Q: Which surface of the Eubacterium sporulation protein YqfC does this 94-residue minibinder cover?

Target: MFNVDNEYDIPRDVINNECLCQITGRREVIVENYKRIKNISEEEIEVICKKYNIRVMGEKLIISYYNSDTMVIGGCVNEVLFC

Starting binder: SLSEEEEEKIINLIEDLVVIMKYALKMLGISEKKAEKIIKDVEKVFEENREKFYEKKEEFEDVLNEAFRGGKSAKEQALLLLEKILNFVKEVKQ

The two are predicted to dock like this:
């Protein structure tokens, strides 16, 4: 793992072999560096990463931010699975 | 003209579009058969205009975010998503 600041501008794809998943309580999940969306519903949002998927399950799930690399999921989060 | 990396990104964006549209149309109560037809038509436009879509990909993402941020409920988001996507389809065909 590259463990210094990215001062030397190392390409992101060399450093970011993983999706990054930030879970804040049961209210918010931020997923970064995903490849694409597999499913969206009020009960389940699943994204596809390089080596696995991340599945967020809950109630009244809602997307509050989207681009092709980053998604912010709100609502009531019950479970986050790496699958 | 597009690199292999750029082509993969476009394919993923089009697949995201399909999933987002399926969700939005379902939330709006559109029948599965009618939704499938609409999605196929939209998908075809982007597939036939990959290079132009790639040139506008950041604009497309911004438009989707306007809808996600503008909707206070899943149903409101769905309506805004559909409106923004269909307007963007029209722009891409130009």

A: Its helices cover two stretches of the target, Y34 to E42 and L61 to D69, each a strand with flanking loop residues. All structures and binding outcomes here come from computation, not measurement. Each trial edits the best binder so far, called the parent.

Q: What would you expect L13→M to do to binding?

A: Probably strengthen it, so this becomes the parent. In helix 1, L13 only grazes target Y66 and S68, whereas methionine settles against S68, perhaps through its flexibility. The gain comes despite a lost salt bridge between binder E15 and target R36.

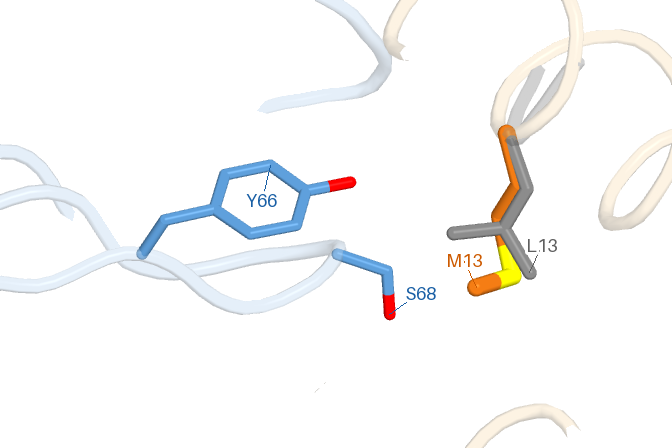
L13→M beside target Y66 and S68, with the old side chain gray, the new one orange and target residues blue. In every panel, a dashed line is a polar contact in that particular model; the discussion ignores those that don't recur across predictions.

Q: Is binding worse or better with I20→E and S73→A?

A: Far worse, by prediction. I20 in helix 1 rests on target I37, while binder loop residue S73 skims target I62. The variant has no reliable placement. Burying a charge beside I37 is a plausible cause, though the edits are not separated.

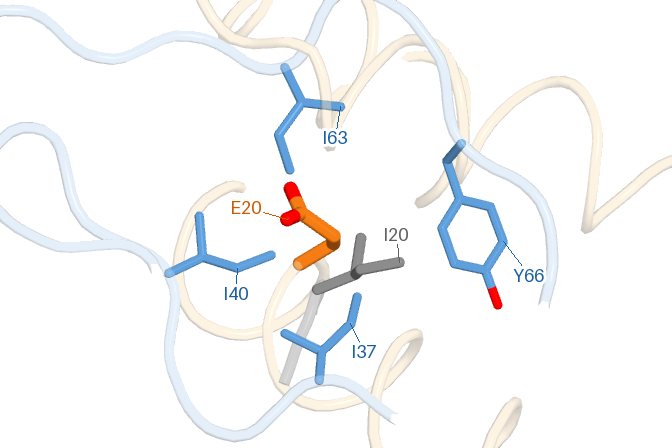
I20→E, overlaid on the parent's pose, near target I37, I40, I63 and Y66.

Q: Does F68→I give stronger binding than the parent's?

A: No, predicted binding weakens sharply. The ring of F68 in helix 3 lies against target I63 and Y66, and no convincing complex forms after the edit. The smaller side chain may leave a gap in this parent.

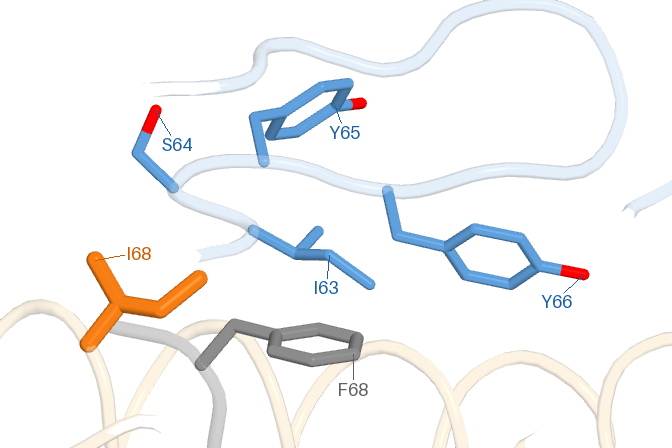
F68→I beside target I63, S64, Y65 and Y66.

Q: Would you keep or drop the variant with Y23→H and N65→L?

A: Drop it; modelled binding suffers greatly. Binder Y23 meets target I40 and S41, and binder N65 hydrogen-bonds to the backbone of target Y66. The variant's position is uncertain. Leucine's side chain cannot make that bond and histidine offers less surface, so either could be responsible.

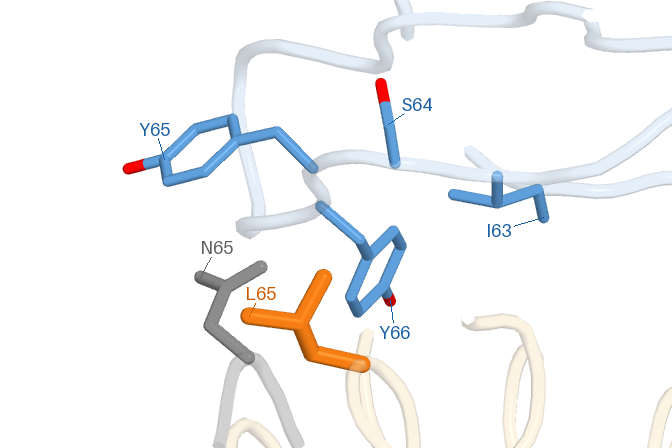
N65→L beside target I63, S64, Y65 and Y66.

Q: What effect would you expect from M27→K with K72→S?

A: Probably weaker binding. In helix 1, lysine replaces methionine's packing against target E42 with a salt bridge. Binder loop position 72 has no lasting contact either way. Elsewhere, binder E61 gains contact with target Y66, but binder K9, M13 and E61 lose interactions with target S68, which may contribute.

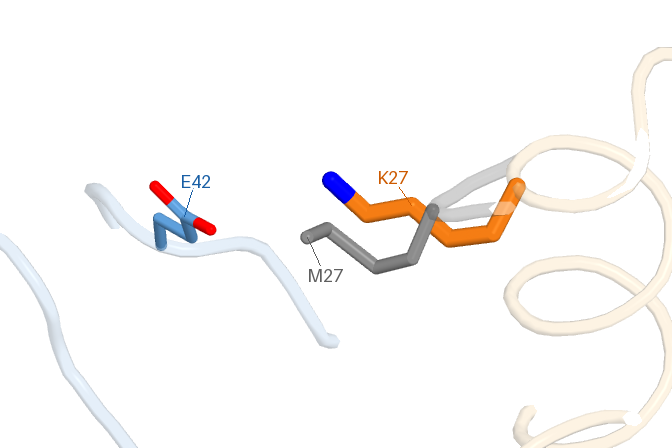
M27→K beside target E42.

Q: Is binding to the target worse or better with D16→E and L64→V?

A: Much worse, in the prediction. Binder D16 hydrogen-bonds to target Y66 and the backbone of I37, while binder L64 leans on that same tyrosine. No dependable pose emerges. Glutamate may be too long for those bonds, or valine too short for the packing.

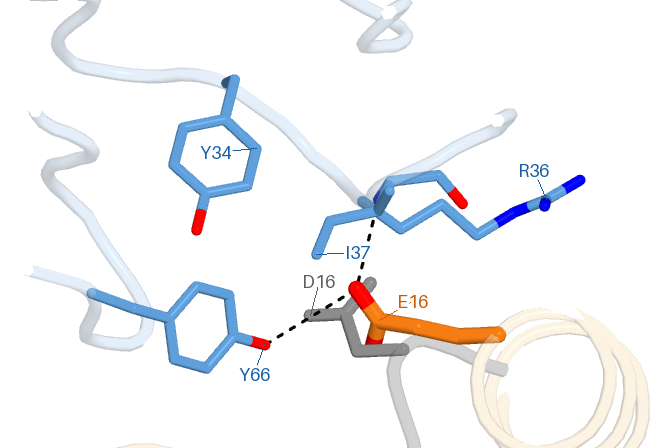
D16→E among target Y34, R36, I37 and Y66.

Q: Does V19→I with Q77→R bind more strongly than the parent?

A: No, computed binding is far weaker. Binder position 19 keeps target I37 and I40 but loses K38 and N39. In helix 4, arginine gives up glutamine's hydrogen bond to the target I63 backbone and only brushes I62. Several contacts with target S68 also drop away, and new ones with K35 and R36 apparently cannot compensate.

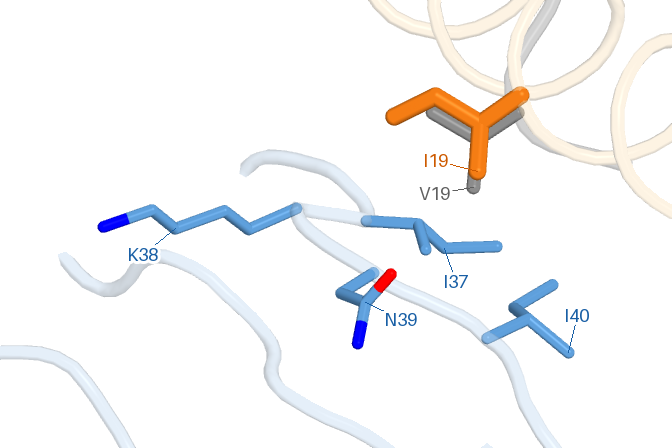
V19→I beside target I37, K38, N39 and I40.

Q: Would you keep M27→K on its own?

A: Drop it; predicted binding suffers. The salt bridge to target E42 again replaces methionine's packing, now with no other contact changes. An exposed charge pair may not repay the cost of shedding water.

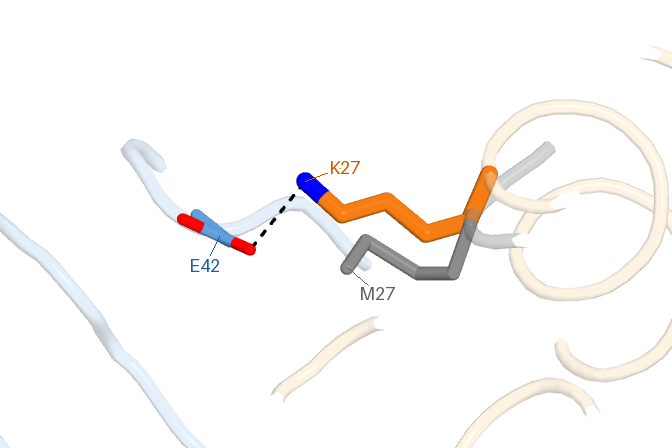
M27→K alone, beside target E42.

Q: What would you expect K56→L together with F68→I to do to binding?

A: Probably strengthen it, and both edits carry forward. I68 sits against target I63 and S64 instead of I63 and Y66, while position 56, also in helix 3, has no steady contact before or after. Binder N12 gains packing with target K35, and binder N65 loses it with target Y66. Since F68→I alone fares badly, K56→L appears to make the difference, though the contacts do not explain how.

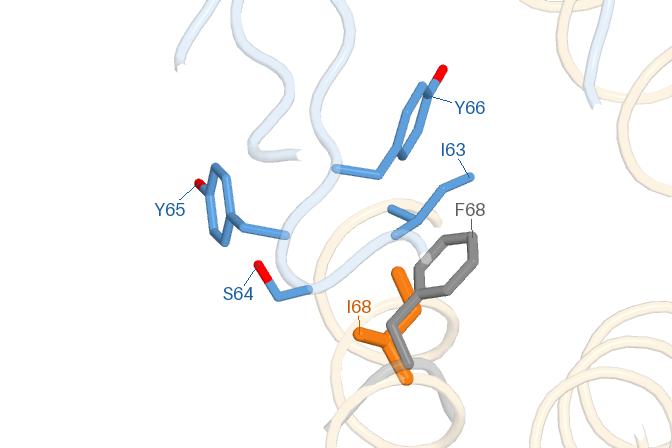
F68→I, in the variant carrying K56→L, beside target I63 through Y66.

Q: Is binding worse or better with F60→M and I68→T?

A: Far worse, as modelled. Binder F60 hardly reaches target Y66, while I68 covers target I63 and S64. The variant cannot be placed with confidence. Threonine may be too polar here, or losing F60 may loosen the binder's core.

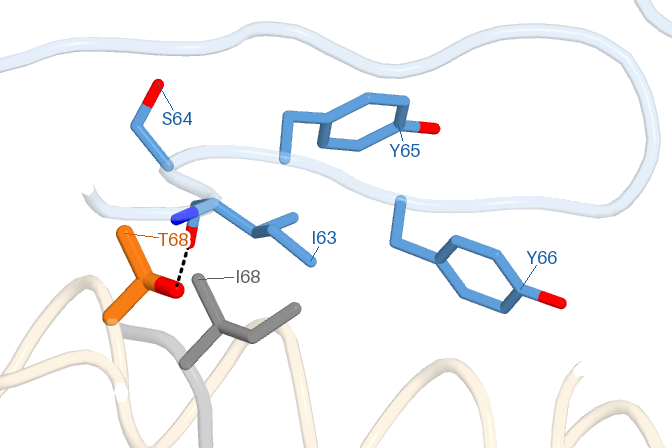
I68→T beside target I63, S64, Y65 and Y66.

Q: Do E8→R and Y23→F improve on the parent's binding?

A: No; predicted binding is about the same, so the parent stays. Binder position 8 loses its salt bridge to target K35, while F23 retains the packing on target I40 and S41. This suggests that both the bridge and tyrosine's hydroxyl are dispensable.

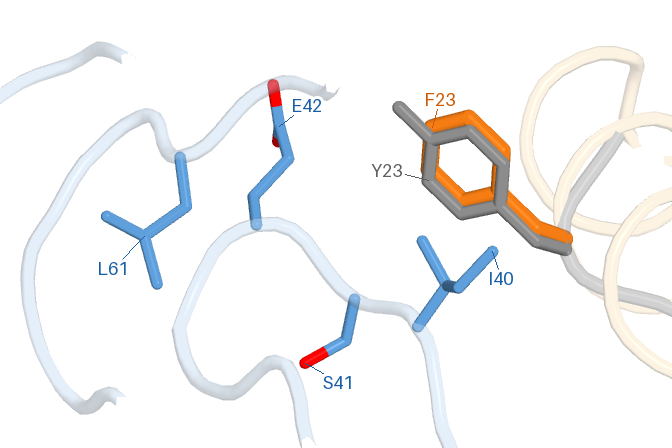
Y23→F near target I40, S41, E42 and L61.

Q: Is V19→F one to keep or drop?

A: Drop it; expected binding falls steeply. Phenylalanine still meets target I37, K38 and N39 but loses I40. The ring is probably too bulky where helix 1 runs close to the strand.

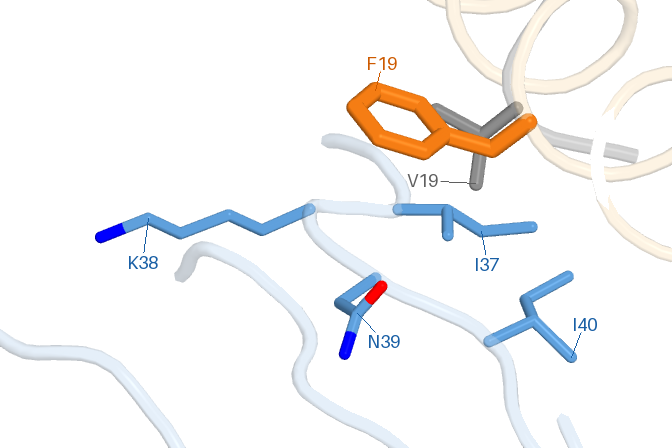
V19→F beside target I37, K38, N39 and I40.

Q: How would you expect K9→H and Q77→W to affect binding?

A: They probably weaken it greatly. Binder K9 hydrogen-bonds to target S68 and pairs with D69, while binder Q77 bonds to the target I63 backbone. No trustworthy arrangement remains. Histidine lacks lysine's reach and reliable charge, and tryptophan lacks glutamine's amide, so both may matter.

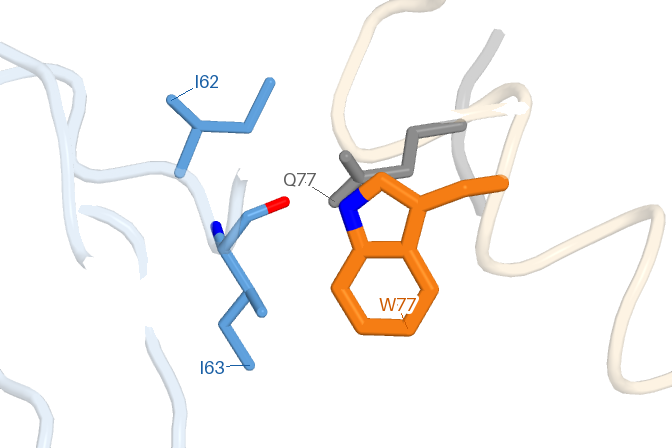
Q77→W beside target I62 and I63.

Q: Is binding worse or better with I20→M and L64→I?

A: Neither; it is predicted to be about unchanged, and the parent stays. Binder position 20 shifts from target I37 to Y66, I64 keeps its contact with that tyrosine, and binder F60 now presses on it too. This patch seems to tolerate some hydrophobic exchange.

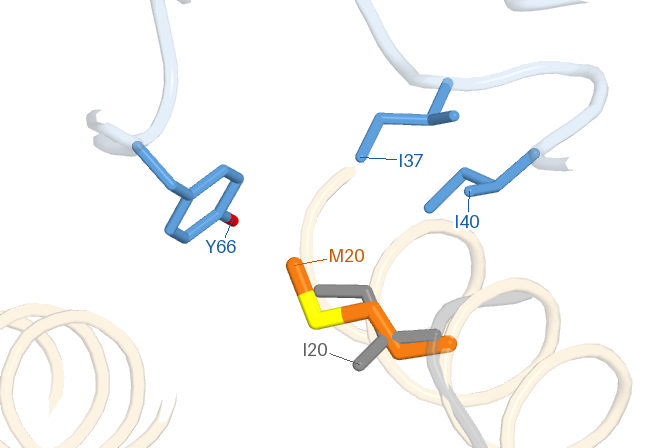
I20→M near target I37, I40 and Y66.

Q: Does stronger binding result from E15→P and L64→G?

A: No, modelled binding is much weaker. In the parent, E15 lies against target R36 and L64 against target Y66; the variant finds no clear binding position. Proline and glycine both tend to destabilize helices, and glycine also removes the packing side chain, so either could explain it.

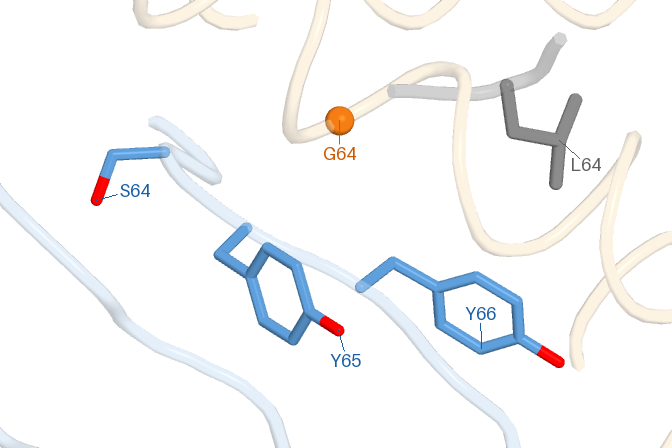
L64→G, overlaid on the parent's pose, near target S64, Y65 and Y66.

Q: Would you keep or drop E8→G with Q77→Y?

A: Drop it; computed binding suffers badly. Binder E8 pairs with target K35, and Q77 engages target I62 and the I63 backbone. The variant's placement is unresolved. Every trial replacing Q77 fares poorly, which points to its hydrogen bond, although none changes it alone.

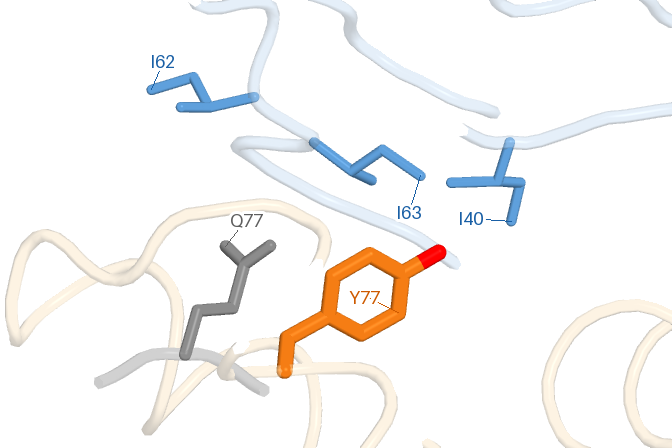
Q77→Y near target I40, I62 and I63.

Q: What, if anything, would you expect E47→L and L79→E to do to binding?

A: Probably strengthen it, making this the parent. Neither position 47 in helix 2 nor position 79 in helix 4 holds a steady target contact before or after. The contacts therefore leave the gain unexplained, and neither edit can take sole credit.

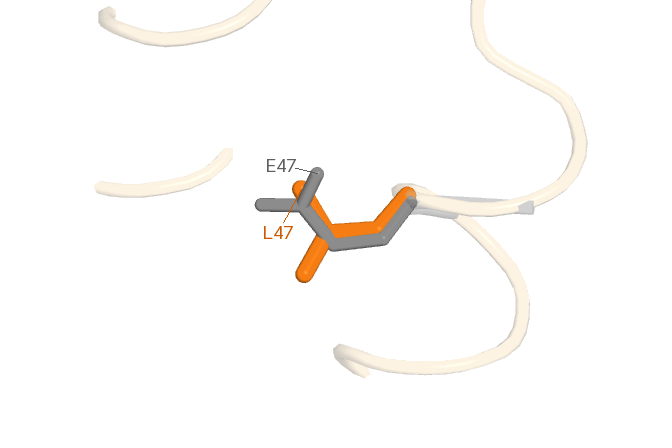
E47→L, with no target residue close enough to be drawn.

Q: Which design is best overall?

A: The one carrying L13→M, E47→L, K56→L, F68→I and L79→E. It is predicted to bind far better than the start, with a confidently modelled interface.

Final binder: SLSEEEEEKIINMIEDLVVIMKYALKMLGISEKKAEKIIKDVEKVFLENREKFYELKEEFEDVLNEAIRGGKSAKEQAELLLEKILNFVKEVKQ

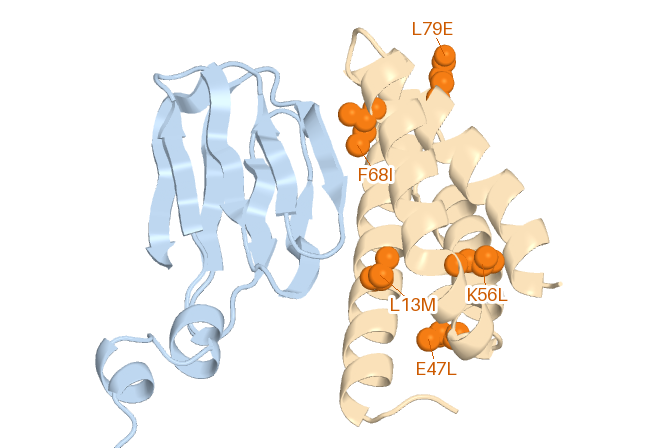
The final complex, with the target pale blue, the binder pale orange and side chains that differ from the start as orange spheres.

Q: What does this target want from a binder?

A: The predictions favor polar side chains that reach the target's strand backbones: binder D16 to target I37, N65 to target Y66, and Q77 to target I63. Around them, they favor a small valine at binder position 19, an aromatic ring at 23, methionine over lysine at 27, and hydrophobic residues at 20, 64 and 68, with isoleucine at 68 favored only alongside L56. Binder K9, M13 and E61 hold the target loop at S68, and positions away from the interface can matter too.

The predictions disfavor bulk at binder position 19. Less certainly, because those edits come in pairs, they also disfavor replacing the backbone-bonding residues, putting charged or polar groups into the hydrophobic patch, and placing proline or glycine in the contacting helices.